# Mutating a nanobody against a DUF7683 protein

The target is a DUF7683 domain-containing protein from Pseudomonadota.

Target sequence: MSNERVFRYISVFERAGDAHVKDIHFSSQPLLRELQSIFSVGADDPMYDEYPIDATIASRLTPVVRERFDFERFEYFLSCDAVT

Starting nanobody, numbered sequentially rather than by an antibody scheme: AVQLQASGGGFVQPGGSLRLSCAASGFTPNIKYMGWFRQAPGKEREFVSAIRKIRGSTYYADSVKGRFTISRDNSKNTVYLQMNSLRAEDTATYYCAAGRDYDGDLRDPVEYAYWGQGTQVTVSS

Predicted starting complex, target first:
Amino acid sequence: MSNERVFRYISVFERAGDAHVKDIHFSSQPLLRELQSIFSVGADDPMYDEYPIDATIASRLTPVVRERFDFERFEYFLSCDAVT
Amino acid sequence: AVQLQASGGGFVQPGGSLRLSCAASGFTPNIKYMGWFRQAPGKEREFVSAIRKIRGSTYYADSVKGRFTISRDNSKNTVYLQMNSLRAEDTATYYCAAGRDYDGDLRDPVEYAYWGQGTQVTVSS
């Protein structure tokens, strides 16, 4: 068993400035391959960076995210943390 | 484990340029920002510059604004510090560091969980 697992979530920031508002959790943890497809990144990208979520990406995430996005007020990023 | 490897230091004349590199290796999901600090002998470690993964936002100490530029590579596991118009007071050991939290004060060295070995920059005639 590897201690190098990740926990993926959506981080929410105010559109102005750098203020972190909250995190949104997926109803179930998406597979890396699914995220790579949704975000159009390569198969060798482990997606440890921060990936912006626009309206197009949000629509592709609908099966695993129930949150209503408010792009007028907030910016959203796919984020992850290490899990031990 | 995360390891940070800083490189690119050296000797340069006043007005010269150097480019420092910091490569992060290991399991890096917790890295949310990376930065540079410097320390001259007998002085406290001071903030130089930082860059966030979020939006690639950049931050600089007043003493280096307009002369130094921080950037990330495409993999975003390597940051660079382009140092132009170097002065004698820029002489120091430069340390790369990485922070884990979105909410930390990225100018404060206590916020940084990972630290590299230093690389020496010496600016002298």
């Amino acid at each position: 068993m590897s201690n190098e697992r990740v926990f993926r979530y959506i981080s929410v920031f105010e559109r102005a400035g750098d203020a972190h508002v909250k995190d949104i959790h997926f109803s179930s943890q998406p597979l890396l391959r699914e995220l790579q497809s949704i975000f159009s990144v390569g198969a060798d990208d482990p997606m440890y960076d921060e990936y912006p979520i626009d309206a197009t990406i949000a629509s592709r995430l609908t099966p695993v995210v129930r949150e209503r996005f408010d792009f007028e007020r907030f910016e959203y990023f796919l984020s992850c943390d290490a899990v031990t | 484990a995360v390891q940070l490897q800083a490189s690119g230091g050296g000797f340069v004349q006043p007005g010269g340029s150097l480019r420092l590199s910091c490569a992060a290796s290991g399991f890096t999901p917790n890295i949310k920002y990376m930065g540079w600090f410097r320390q001259a002998p007998g002085k406290e470690r001071e903030f130089v510059s930082a860059i966030r993964k979020i939006r690639g936002s950049t931050y600089y100490a007043d003493s280096v604004k307009g002369r130094f530029t921080i950037s990330r590579d495409n993999s975003k596991n390597t940051v660079y510090l382009q140092m132009n118009s170097l002065r004698a007071e820029d002489t120091a050991t430069y340390y790369c560091a990485a922070g884990r939290d979105y909410d930390g004060d990225l100018r404060d060295p206590v916020e940084y969980a990972y630290w590299g070995q230093g690389t020496q920059v010496t600016v002298s005639s």

All structures and binding effects here are predictions from modelled interfaces, not measurements.

## P29F/K53R/D103G

What does P29F/K53R/D103G do to the starting nanobody?

Predicted binding is weaker, so the start remains the parent. In CDR2, R53 trades a hydrogen bond to the target's Y48 backbone for a salt bridge to target D49. In CDR1, F29 loses target V6, while nearby F27 loses target R5, V6 and Y48, suggesting that the bulky replacement for proline displaces the loop.

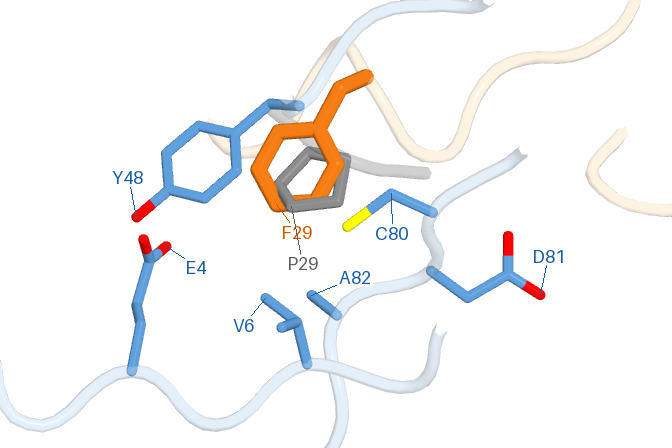
P29F, old side chain gray and new orange, with target residues including V6, Y48 and A82 in blue. Only one of the repeated predictions is pictured each time, with dashes for its possible hydrogen bonds; the text goes by what most predictions agree on, which may be fewer bonds.

## T28M/S57Y/Y102E

How does T28M/S57Y/Y102E compare with the parent?

Predicted binding is about the same, and the parent stays. In CDR3, E102 gives up tyrosine's hydrogen bonds to target Y9, E50 and S79 but still lies against target F13 and H20. New contacts from Y57 to target G17 and D18 may compensate, or those bonds may be worth little.

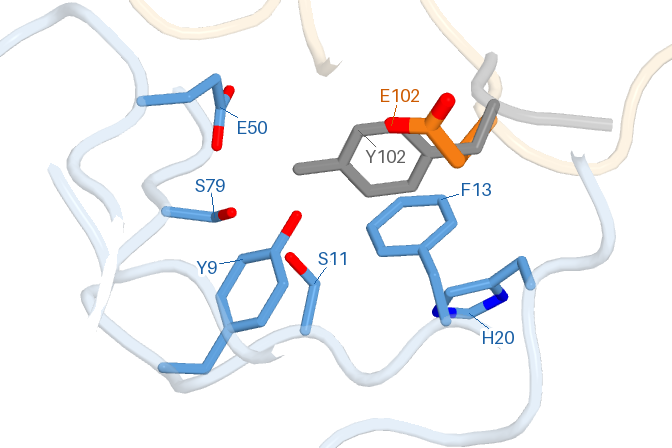
Y102E beside target Y9, F13, H20, E50 and S79.

## N30S/I54K/Y102L

What follows from N30S/I54K/Y102L?

This variant is predicted to destabilize the complex greatly, and it cannot be placed reliably on the target. The parent's I54 rests against target F13, E50 and F77. Burying a long, charged lysine by those rings could be costly, though the other mutations may contribute.

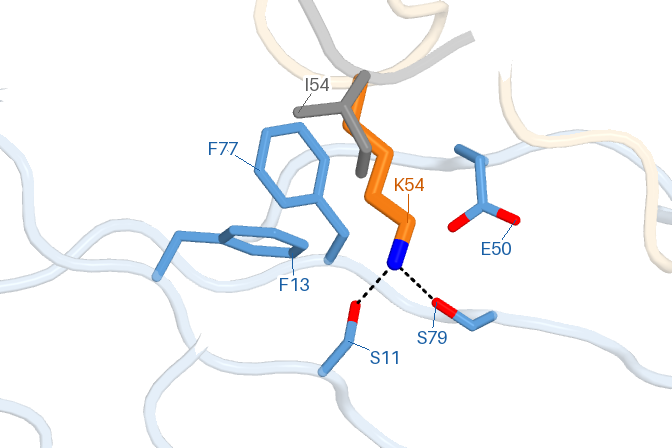
I54K with target F13, E50 and F77.

## R52K/K53Y/Y102T

Which way does R52K/K53Y/Y102T shift predicted binding?

It becomes weaker. Neither K52 nor T102 holds a lasting contact, and Y53 only grazes target D49 and E50. Removing a positive charge beside these acids is one plausible cost.

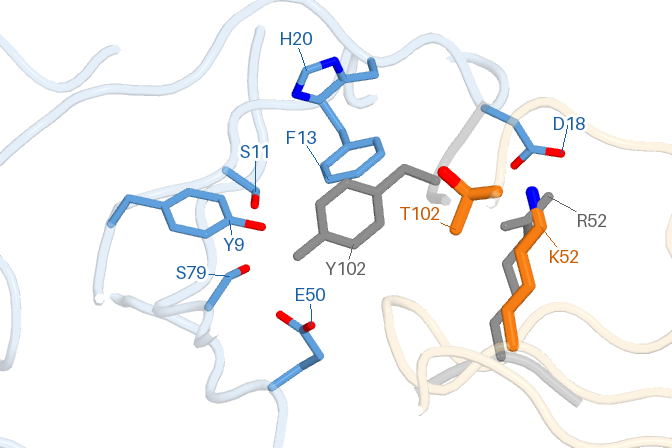
Y102T and R52K with target Y9, F13, D18, H20 and E50.

## N30R/R52Y

How does the N30R/R52Y variant fare?

Predicted binding is much weaker, with no dependable model of the complex. The parent's N30 hydrogen-bonds to the backbone of target A82, a short-range contact that arginine may be too long to reproduce. R52 only brushes target D18 in this parent, so its contacts say little about the loss.

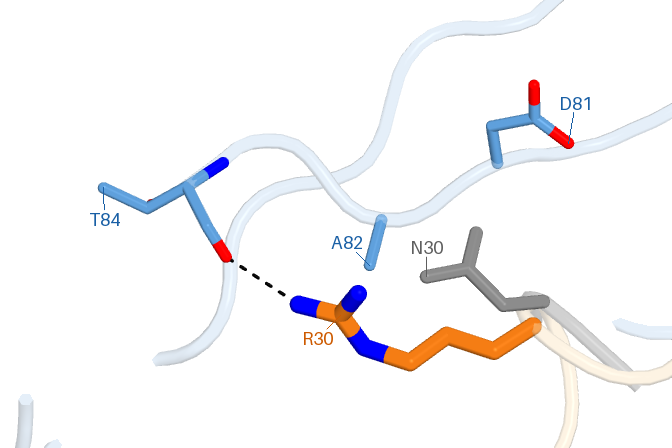
N30R near target D81, A82 and T84.

## T28Y/P29V/R55Q

What is the effect of T28Y/P29V/R55Q?

The predicted stability of the complex is essentially unchanged, and the mutations are not kept. Compact V29 preserves most of proline's packing. Q55 gives up salt bridges to target D18 and E75 but still touches both, while new bridges from binder K53 to target D49 and E50 may make up the difference.

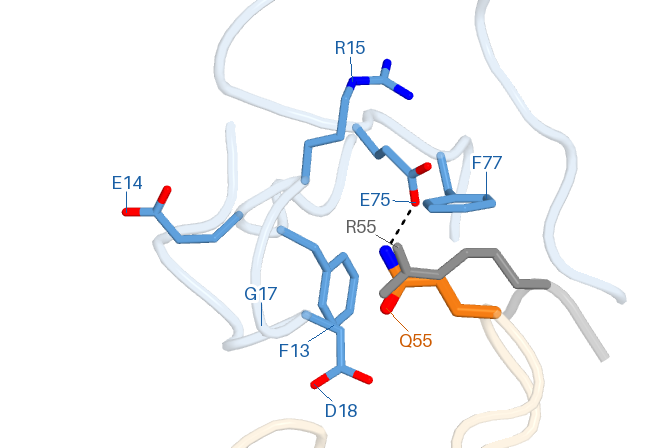
R55Q among target G17, D18, E75 and F77.

## F27M/K32R/Y102L

Where does F27M/K32R/Y102L leave the complex?

A large destabilization is predicted, and the binding geometry is uncertain. The parent's K32 bridges target E50 and D81 and bonds to the backbone of target C80. Arginine keeps the charge, but its broad, flat tip may not fit. Two aromatic side chains disappear as well, so the cause is unresolved.

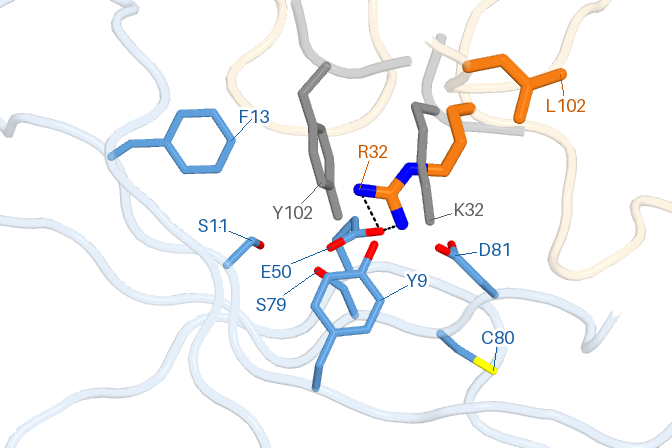
K32R and Y102L with target F13, E50, C80 and D81.

## F27Y/S57D/Y102V

Does F27Y/S57D/Y102V help or hurt?

It is predicted to destabilize the complex. D57 puts a negative charge beside target D18, which loses its salt bridge to binder R55, so repulsion is a likely contributor. V102 also drops tyrosine's hydrogen bonds, while Y27 adds one to the backbone of target R5.

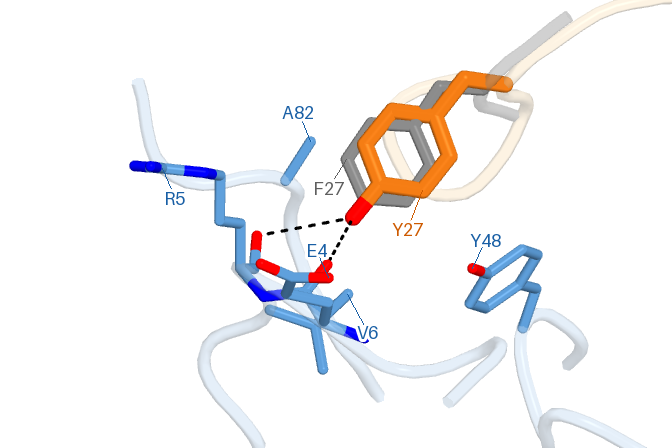
F27Y beside target R5, V6, Y48 and A82.

## F27S/R52K/I54A

What happens with F27S/R52K/I54A?

Predicted binding is stronger, and this variant becomes the parent. A54 still meets target F13, E50 and F77. K52 forms a salt bridge and a backbone hydrogen bond with target D18, and binder R55 settles against target F13 and F77, although S27 sheds phenylalanine's packing.

K52 makes no lasting contact in the earlier variant that retains I54. The smaller alanine may therefore let CDR2 sit closer, though no variant isolates it.

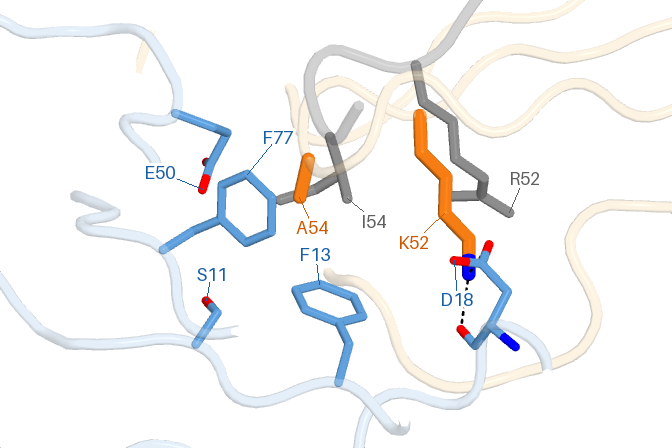
I54A and R52K with target F13, D18, E50 and F77.

## S27F/Y102L

How does this parent respond to S27F/Y102L?

The pair is predicted to stabilize the complex and is carried forward. The restored F27 covers target E4, V6, Y48 and A82, suggesting that the previous gain comes despite serine. L102 keeps target F13 and H20 but releases target E50, which regains its salt bridge with binder K32.

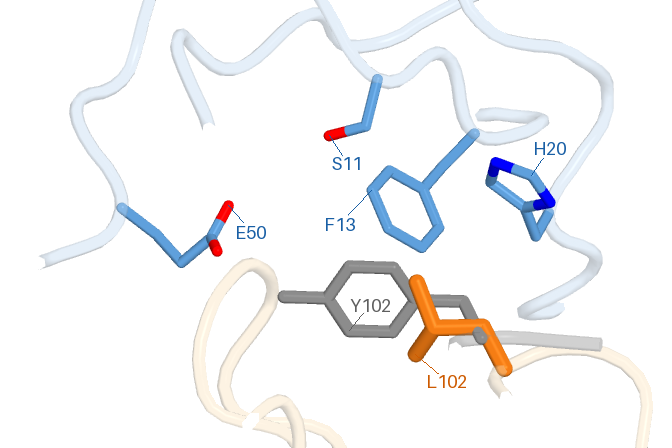
Y102L with target S11, F13, H20 and E50.

## K52R/L102S/E111D

What does K52R/L102S/E111D change?

Predicted binding is stronger, making this the new parent. R52 keeps lysine's bonds to target D18 and also lies against target F13, as a flat guanidinium group readily can. Small S102 still reaches target F13 and H20, and binder D103 now packs against that histidine. D111 has no persistent target contact to explain any contribution.

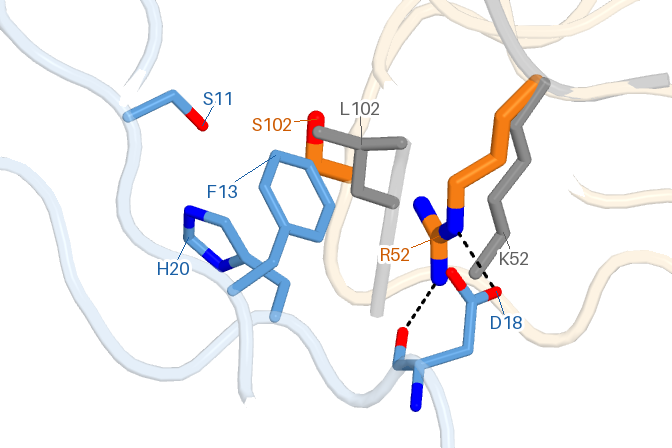
K52R and L102S with target S11, F13, D18 and H20.

## N30S/S102G/V110Y

What is predicted for N30S/S102G/V110Y?

Binding is expected to be much weaker. S30 keeps the backbone hydrogen bond to target A82 but loses the packing, G102 hardly reaches the target, and Y110 makes no lasting contact. Binder R52 also loosens its hold on target D18, so several small losses may add up.

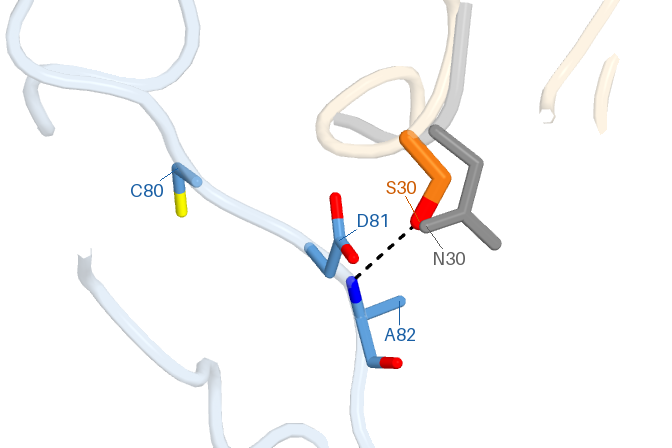
N30S beside target C80, D81 and A82.

## F27W/K53L/S57A

How does F27W/K53L/S57A affect the complex?

It is predicted to destabilize it severely. W27 merely skims target Y48, perhaps being too large for phenylalanine's place. L53 leaves target D49 and E50, an acidic patch ill suited to leucine, and A57 lacks the hydroxyl that bonds to target D18 in the parent.

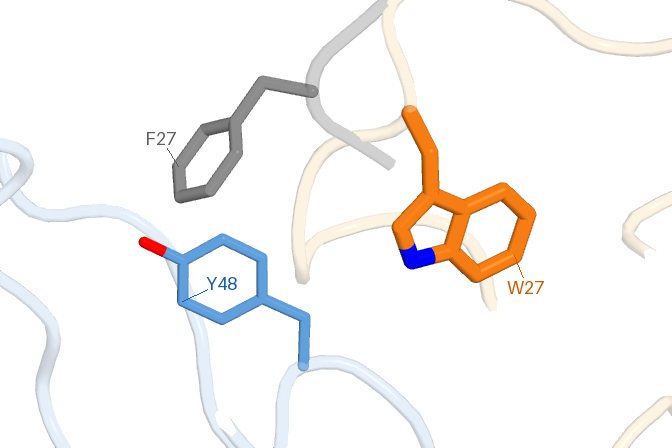
F27W near target Y48, with the old binder laid onto the new pose.

## R52Y/S102Y

Is R52Y/S102Y a gain, a loss or neither?

Predicted binding is far weaker. Y102 recovers contacts with target S11 and E50, but Y52 loses arginine's salt bridge and hydrogen bond to target D18 and its packing against target F13. That loss is a likely cause, although binder K32 and D103 also give up contacts.

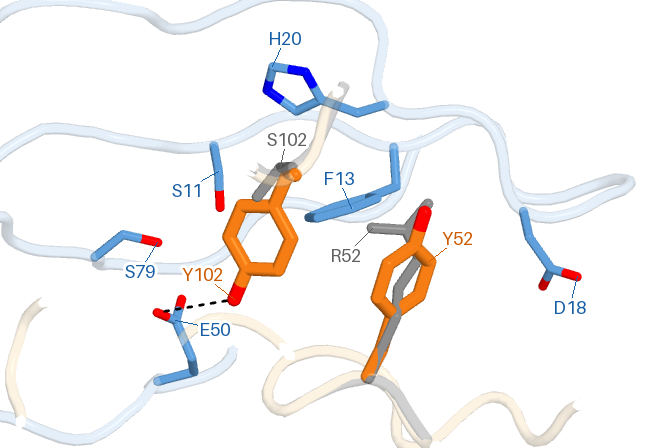
S102Y and R52Y with target S11, F13, D18, H20 and E50.

## R55G/Y59G/S102A

What comes of R55G/Y59G/S102A?

The mutations are predicted to destabilize the complex sharply, leaving no trustworthy pose. In the parent, R55 bridges target D18 and E75 and leans on target F13 and F77, while Y59 hydrogen-bonds to target D18. Unlike the glutamine tolerated earlier at binder position 55, glycine offers no substitute side chain and may loosen the loop.

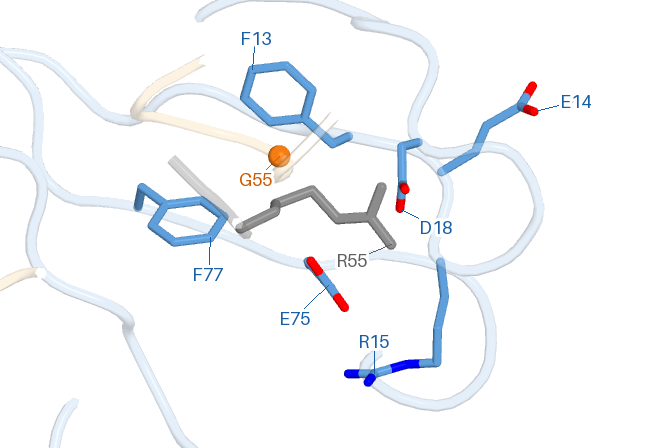
R55G with target F13, D18, E75 and F77.

## F27W/K32R/A54G

How does F27W/K32R/A54G measure up?

Predicted binding is much weaker, and the model settles on no clear arrangement. The mutations touch F27's packing, K32's polar network and the A54 methyl group facing target F13 and F77. Both K32R variants fare badly, hinting at a preference for lysine, but neither tests it alone.

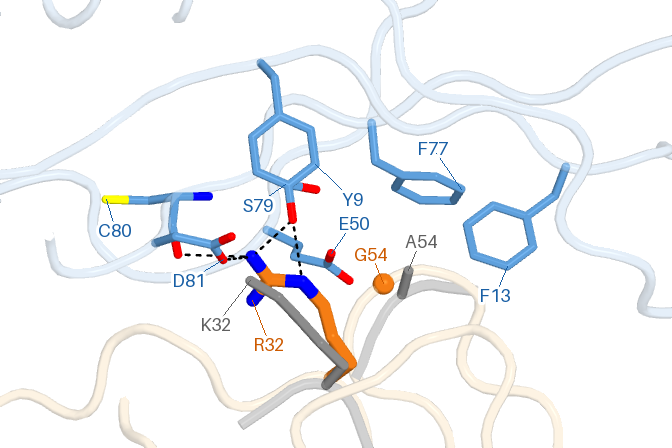
K32R and A54G with target F13, E50, F77 and D81.

## P29L/N30Y/R52Y

What does the parent make of P29L/N30Y/R52Y?

Strong destabilization is predicted, with a pose too uncertain to read. Larger side chains may crowd CDR1 where it meets target V6, Y48 and A82, and Y52 cannot supply a salt bridge to target D18.

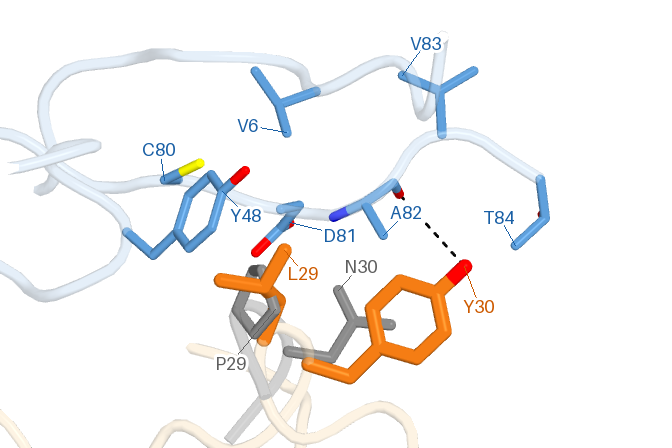
P29L and N30Y near target V6, Y48 and A82.

## P29F/A54V/D103G

Which way does P29F/A54V/D103G go?

Predicted binding is far weaker. V54 keeps alanine's partners, but G103 loses its hydrogen bond and packing with target H20. As in the other variant with P29F and D103G, F29 loses target V6 and binder F27 loses target R5 and Y48, again suggesting a displaced CDR1.

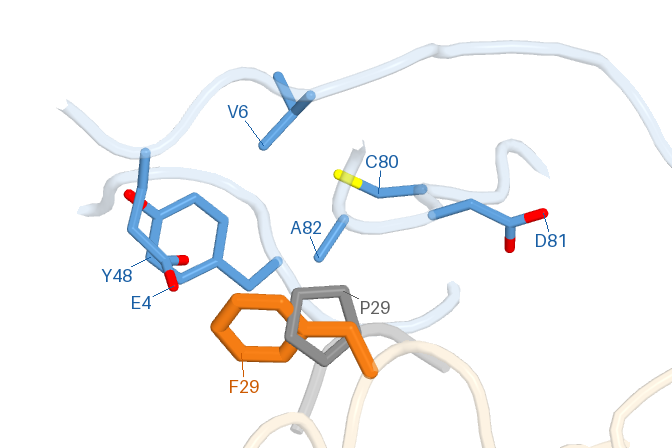
P29F with target V6, Y48, C80, D81 and A82.

## I54A/Y102S/E111D

The best design is the parent produced by K52R/L102S/E111D, with predicted binding far stronger than the start's. Because binder positions 27 and 52 return to their original residues, its net mutations are I54A/Y102S/E111D.

Final sequence: AVQLQASGGGFVQPGGSLRLSCAASGFTPNIKYMGWFRQAPGKEREFVSAIRKARGSTYYADSVKGRFTISRDNSKNTVYLQMNSLRAEDTATYYCAAGRDSDGDLRDPVDYAYWGQGTQVTVSS

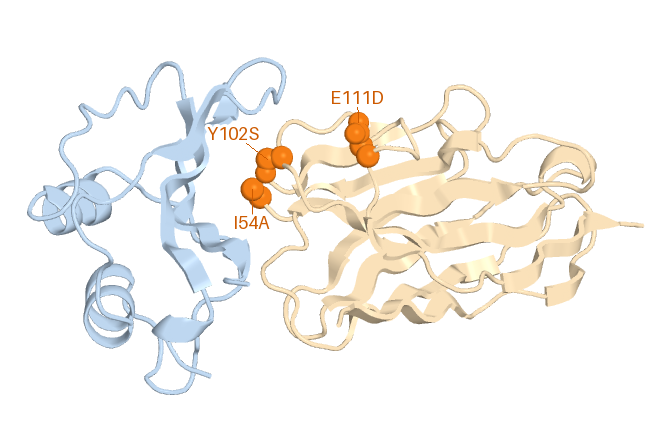
The final complex, target pale blue and binder pale orange, with side chains that differ from the start as orange spheres.

## What this target wants from a binder

The predictions favor positive side chains facing the target's acids: K32 at target E50 and D81, R52 and R55 around target D18 and E75, and K53 and framework R72 near target D49. The hydroxyls of binder S57 and Y59 add hydrogen bonds to target D18.

For packing, they favor F27, a compact residue at 29, and N30 along the surface formed by target V6, Y48 and A82. Small A54 suits target F13 and F77, while S102 and D103 cover target H20 without needing an aromatic ring.

Since every variant combines mutations, individual preferences are inferred. With that caution, the predictions argue against tryptophan at binder position 27, bulk at 29 or 30, arginine at 32, tyrosine at 52, hydrophobic residues at 53, an acid at 57, and glycine in place of contacting side chains.